# Tuning a minibinder against a Bacteroides DUF4369 protein

The starting design was a 67-residue minibinder that laid its fourth strand alongside a strand of its target, a DUF4369 domain-containing protein from Bacteroides.

Target sequence: MKNRHYLRHILAITALLFNGEAIYSQTYPIENYLKAAGDYVTIYNGEIELTYSLAQYDNLPYFQGDEFTTGEIIFKGNRYPGLDLHLDLHKDQLCALTPDSHYSMIINNEGIEQVNLHNTTFIYFRPTKKTDLNKGFYELLQDGKRLRLLARKTYSVAQINVEKIAKTRKHQTEYFIYGVKYYLEYNGIYYPVSNNKSFAKIFPEQHKLIKRYARKHKLNFRHDADASLIALTNFCEELIDQKQTR

Starting binder: MIVEHEGYRYRFYYEDEGDLRRYYLDVIIDGDFYRATVELERDVANDTLDMQVLIDLLIEQIKEVNK

Predicted complex (target, then binder):
Amino acid sequence: MKNRHYLRHILAITALLFNGEAIYSQTYPIENYLKAAGDYVTIYNGEIELTYSLAQYDNLPYFQGDEFTTGEIIFKGNRYPGLDLHLDLHKDQLCALTPDSHYSMIINNEGIEQVNLHNTTFIYFRPTKKTDLNKGFYELLQDGKRLRLLARKTYSVAQINVEKIAKTRKHQTEYFIYGVKYYLEYNGIYYPVSNNKSFAKIFPEQHKLIKRYARKHKLNFRHDADASLIALTNFCEELIDQKQTR
Amino acid sequence: MIVEHEGYRYRFYYEDEGDLRRYYLDVIIDGDFYRATVELERDVANDTLDMQVLIDLLIEQIKEVNK
Repeated sequence: MKNRHYLRHILAITALLFNGEAIYSQTYPIENYLKAAGDYVTIYNGEIELTYSLAQYDNLPYFQGDEFTTGEIIFKGNRYPGLDLHLDLHKDQLCALTPDSHYSMIINNEGIEQVNLHNTTFIYFRPTKKTDLNKGFYELLQDGKRLRLLARKTYSVAQINVEKIAKTRKHQTEYFIYGVKYYLEYNGIYYPVSNNKSFAKIFPEQHKLIKRYARKHKLNFRHDADASLIALTNFCEELIDQKQTR
Repeated sequence: MIVEHEGYRYRFYYEDEGDLRRYYLDVIIDGDFYRATVELERDVANDTLDMQVLIDLLIEQIKEVNK
């Protein structure tokens, strides 16, 4: 298996040296590389992803780990299943392994509409003049008839310095710091949400019901925010349906 | 802001300077003064950071130095 990957890598190098400087007279045919990419050539047309140095960083900014997992995308309106993907939440970049698994290629964000990865759906949000949210990948946590719950999950790189003042000892570490913001879409408007009070501002007539629901189901917006906000979103969807039928 | 952790009292605060925000976590452990700092763009800090996650990270880094 490694010899096949090495040989395909050598074929790619030989193709790059196409100016009559063939390193290998019996190289893997270029049409086999193109055939392996097939209808997916549009996906594998970006730059090569450069990896992070673990000598420099104490962690990595990938959604649910740096391992590539099988997923799919909607790219320029077309569905491309069976991709080996990982998502960089610092650079806001989706990357896919080439069919021979020798390289990771950056997928052009311009064409990305949706990603399915780790049993999770991301959309690539593009703001309109009506919205002030930043463009980028948002997790689609819940997609109801009237309500959509989105999470902007990011890593921000920062240098952490620790000093022991009396000893003049210093320690410096580079770290990717996780952050998240949640938004509820209702009637084309995106409302920041974080707890039952923020939902009650959106649905003031149901304020008491929302408060009671959160208390009764022991929702935890600090330690279980995704699940708690999903539960509130579904509850509010039911309340809106009931009021409109009655 | 004062945060208590494992019998020690940490002081968490920040200072803004233009577009940058510098967070501080100060503590005295066995008579020695420790300061952890991290600097971020103010918009990044306001838009994305969970302050408790940041405090826990800075405490961990101080513990690594104190080993």

Binder residues F33, R35 and T37 made backbone hydrogen bonds with target I165, E163 and N161. The binder's second helix lay on the same sheet, gathering L57, L58 and Q61 around target I160.

Each step applied swaps to the parent sequence, the best design up to that point. All structures and binding effects here came from computation, not experiment.

## Step 1: L40F, V44I and Q52S

Binder L40 rested on target A158, V44 grazed target S156, and Q52 hydrogen-bonded to target R222. Swapping all three left predicted binding about the same, so the parent sequence stayed. The larger F40 also reached target I177, while S52 lost the hydrogen bond, so gains and losses may have cancelled.

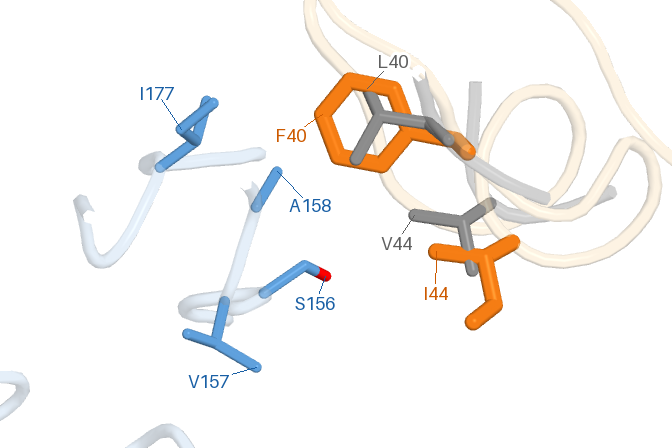
L40F and V44I near target S156, A158 and I177, with old side chains gray, new ones orange and target residues blue. Only one of the repeated predictions is pictured each time, with dashes for its possible hydrogen bonds; a bond that most other predictions lack is treated as absent in the text.

## Step 2: R35K, D47L and L54W

Binder R35 paired with target E163, while D47 and L54 only brushed target K181 and I177. The variant was level by the score and was set aside. K35 kept the pairing, and L47 and W54 packed more closely, but backbone bonds to target V180 and K181 disappeared.

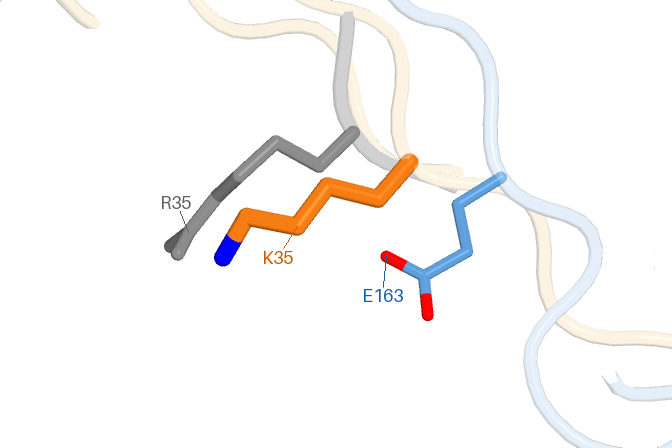
R35K beside target E163.

## Step 3: N46S and L58K

Binder N46 had a backbone hydrogen bond with target K181, and L58 leaned on target I160. These swaps were predicted to impair binding severely and were dropped. No reliable bound structure emerged. Putting a charged lysine against isoleucine was a plausible cause, though N46S may have contributed.

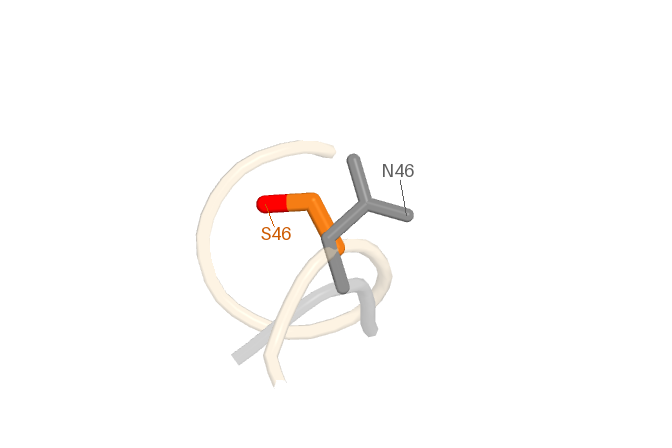
N46S, with the variant overlaid on the parent sequence's pose and no target residue near enough to draw.

## Step 4: Q52S and V53A

In the binder's second helix, Q52 bonded to target R222 and V53 skimmed target Y178. Shrinking both left expected affinity essentially unchanged, and neither swap was kept. This time S52 held the hydrogen bond, and nearby contacts reshuffled. Bulk seemed dispensable here.

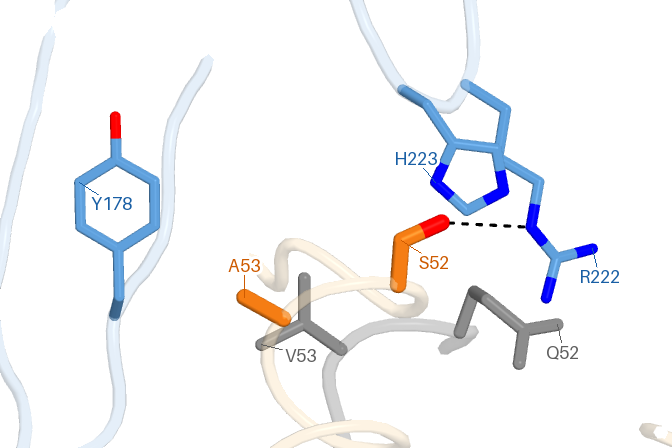
Q52S and V53A near target Y178, R222 and H223.

## Step 5: R35L, E39R and D47W

Binder R35 paired with target E163, E39 lay loosely by target A158 and Q159, and D47 grazed target K181. The variant roughly tied by the score, leaving the parent sequence in place. W47 spread over target T154, V180 and K181, perhaps offset by binder Q52 releasing target R222. L35 still paired, as suits a backbone contact.

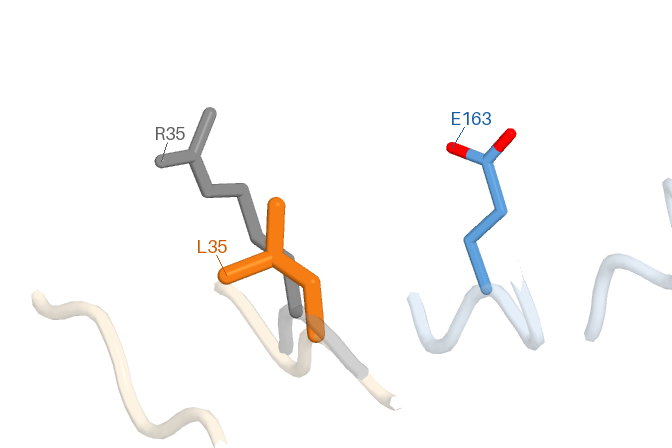
R35L beside target E163.

## Step 6: T37S, V38T and L49S

Binder T37 paired with target N161, V38 touched target I160, and loop residue L49 sat on target I177. Together, the swaps were predicted to improve binding, and all entered the parent sequence.

Threonine resembles valine in shape but carries a hydroxyl. T38 stayed against target I160 while hydrogen-bonding to target Y175 and the Q159 backbone. S37 kept its pairing, S49 left target I177, and binder D47 took over from T48 in pairing with target V180. The new polar contacts offered a likely explanation, but no swap was tested alone.

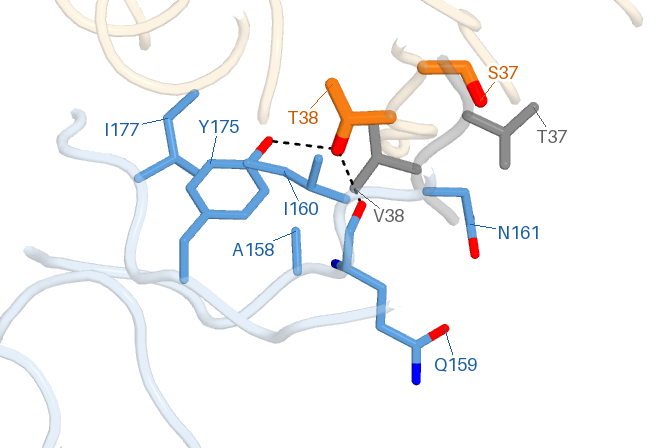
V38T and T37S among target Q159, I160, N161 and Y175.

## Step 7: T38Q, L40M and T48K

Binder T38 held those new bonds, L40 and T48 touched target I177, and T48 also bonded to the target Y178 backbone. Replacing them was expected to reduce affinity sharply, and the variant was discarded. It could not be placed dependably on the target. The longer side chains may not have fitted, but the culprit remained unclear.

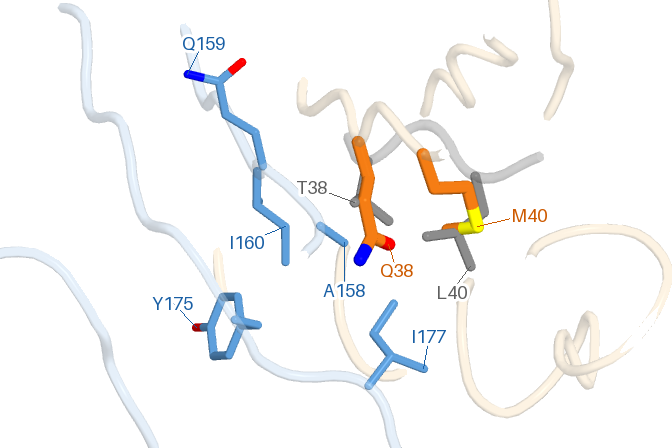
T38Q and L40M near target Q159, I160, Y175 and I177.

## Step 8: L58I

Binder L58, in the second helix, pressed on target I160. Its isomer isoleucine was superior by the score and was carried forward. I58 kept that contact, while binder A36 and I62 settled onto target V162. Branching closer to the backbone probably let the surrounding residues fit more snugly.

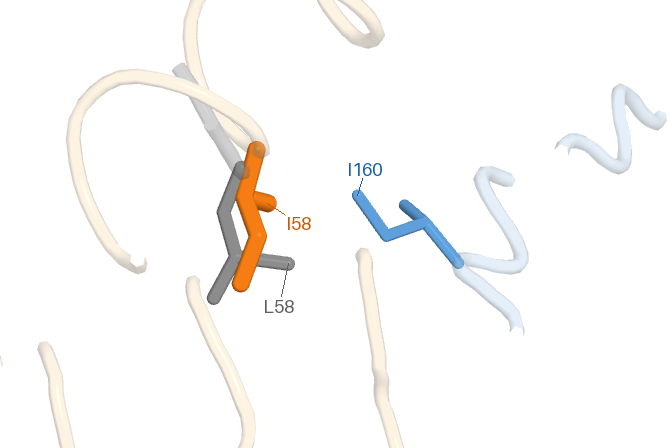
L58I against target I160.

## Step 9: A36I and S49E

Binder A36 now rested on target V162, and S49 hardly reached target R222. The pair was far inferior by the score and was rejected. I36 still met V162, but the binder's helix lost contacts with target D58, V162 and R169. Extra bulk at position 36 may have wedged the helix away, although the glutamate could have shared the blame.

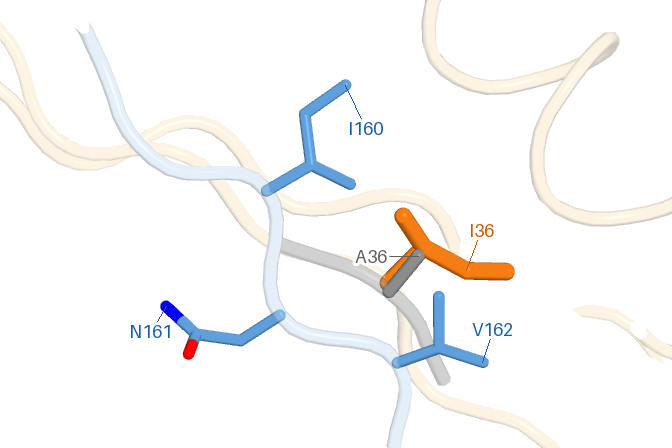
A36I beside target I160, N161 and V162.

## Step 10: I58Y

Binder I58, lying against target I160, became tyrosine. This swap was predicted to impair binding greatly, so isoleucine stayed. Y58 still touched I160, but binder A36 lost target V162 and T38 lost target Y175. The ring was probably too large to sit there without disturbing its neighbors.

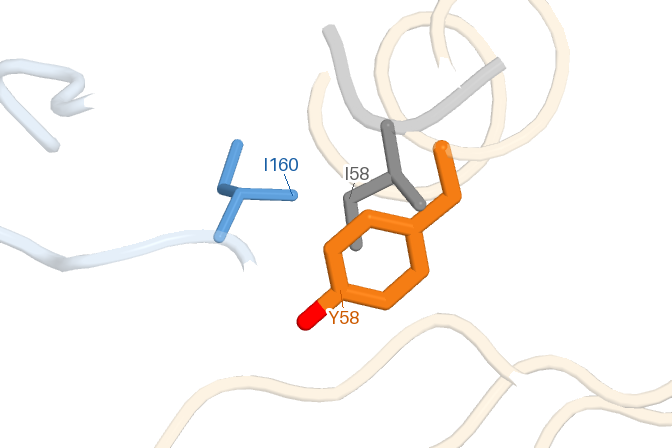
I58Y against target I160.

## Step 11: Y8R and T48V

Binder Y8, on the second strand, had no lasting contact with the target. Loop residue T48 touched target I177 and bonded to the Y178 backbone. The swaps were expected to enhance affinity, and both joined the parent sequence.

V48 remained on I177, while binder S49 gained backbone pairing and packing with target Y178. Removing the hydroxyl may have freed the loop to pair this way, though an indirect effect of Y8R could not be excluded.

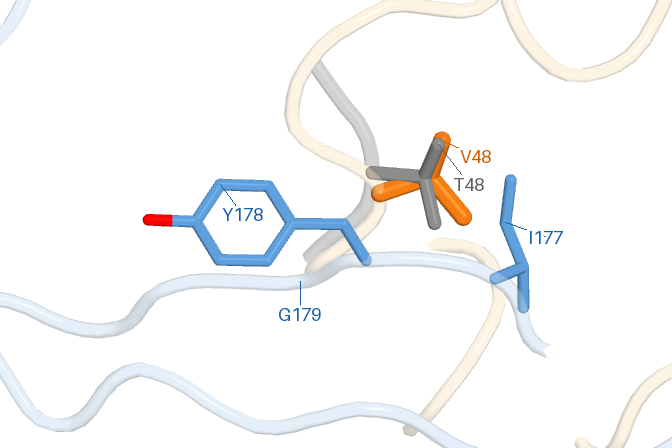
T48V near target I177, Y178 and G179.

## Step 12: Y34L

Binder Y34, on the pairing strand, lay against target K164 and hydrogen-bonded to it. Leucine made little difference to predicted binding and was not adopted. L34 kept only the packing, while binder D32 gained a salt bridge with target K167. The tyrosine's bond was apparently minor or compensated.

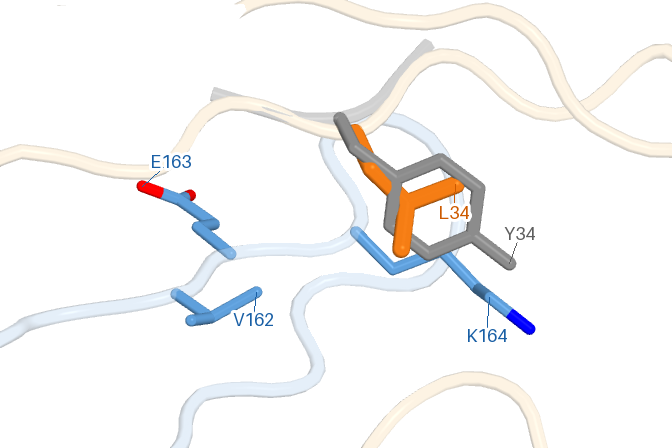
Y34L beside target V162, E163 and K164.

## Step 13: F33N, V48E and Q61V

Binder F33 covered target I165, V48 touched target I177, and Q61 hydrogen-bonded to target D58 and H171. This combination was expected to reduce affinity substantially and was dropped. N33 kept its contacts, but E48 left I177, V61 lost the hydrogen bonds, and binder D47 unpaired from target V180. Charge on a greasy patch and lost polar bonds were both plausible causes.

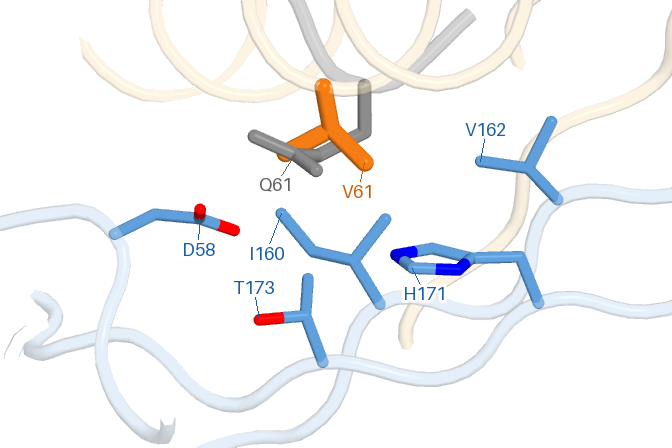
Q61V among target D58, I160, H171 and T173.

## Step 14: I58L

Binder I58, still on target I160, was returned to leucine. The reversal was inferior by the score, so I58 remained. L58 touched I160, but the binder lost packing from A36 to target V162, L57 to target N59 and Q61 to target D58. As in step 8, shape here seemed to govern the surrounding fit.

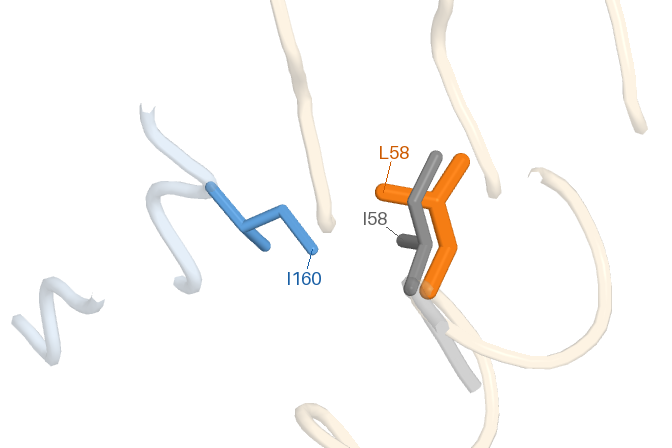
I58L against target I160.

## Step 15: F33V and L54F

Binder F33 paired with and covered target I165, while L54 nestled against target Y175 and I177. The swaps were predicted to impair binding heavily and were not kept. Both new residues retained their partners, though binder S49 lost its backbone pairing with target Y178. The contacts did not fully explain so large a drop.

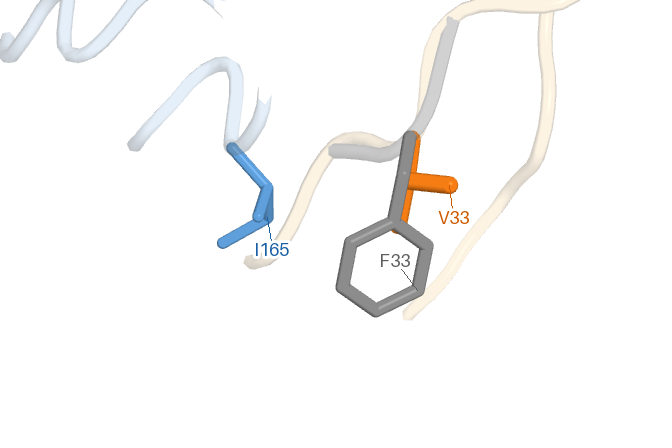
F33V beside target I165.

## What this target wants

The best design came from step 11 and carried Y8R, T37S, V38T, T48V, L49S and L58I. It was far superior to the start by the score, with a confidently predicted interface.

Final binder: MIVEHEGRRYRFYYEDEGDLRRYYLDVIIDGDFYRASTELERDVANDVSDMQVLIDLIIEQIKEVNK

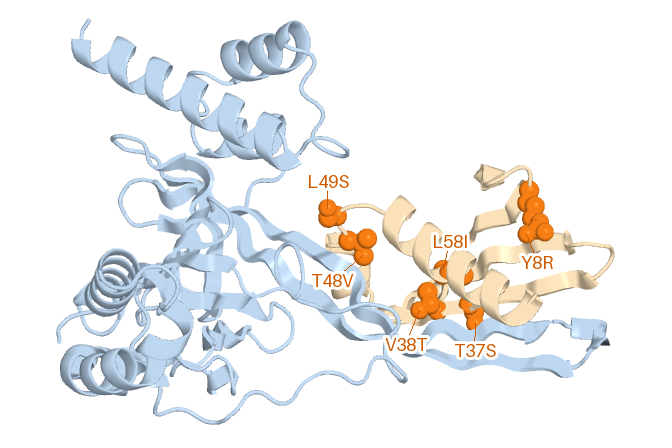
The final complex, with the target pale blue, the binder pale orange and side chains that differ from the start as orange spheres.

The predictions favored backbone pairing along the target's sheet, from binder positions 33, 35 and 37 to target I165, E163 and N161, and from 47 and 49 to target V180 and Y178. Around this frame they favored compact nonpolar side chains: binder I58 on target I160, A36 and I62 on target V162, and L40, V48 and L54 on target I177. Polar groups suited sites with partners, such as binder T38 by target Y175 and Q61 by target D58 and H171.

The clearest preference was for isoleucine at binder position 58, over leucine and especially tyrosine, while positions 34, 35 and 52 tolerated the swaps tried. Combined swaps suggested, less certainly, avoiding charge at 48 or 58, extra bulk at 36 or 38, and the loss of F33 or Q61.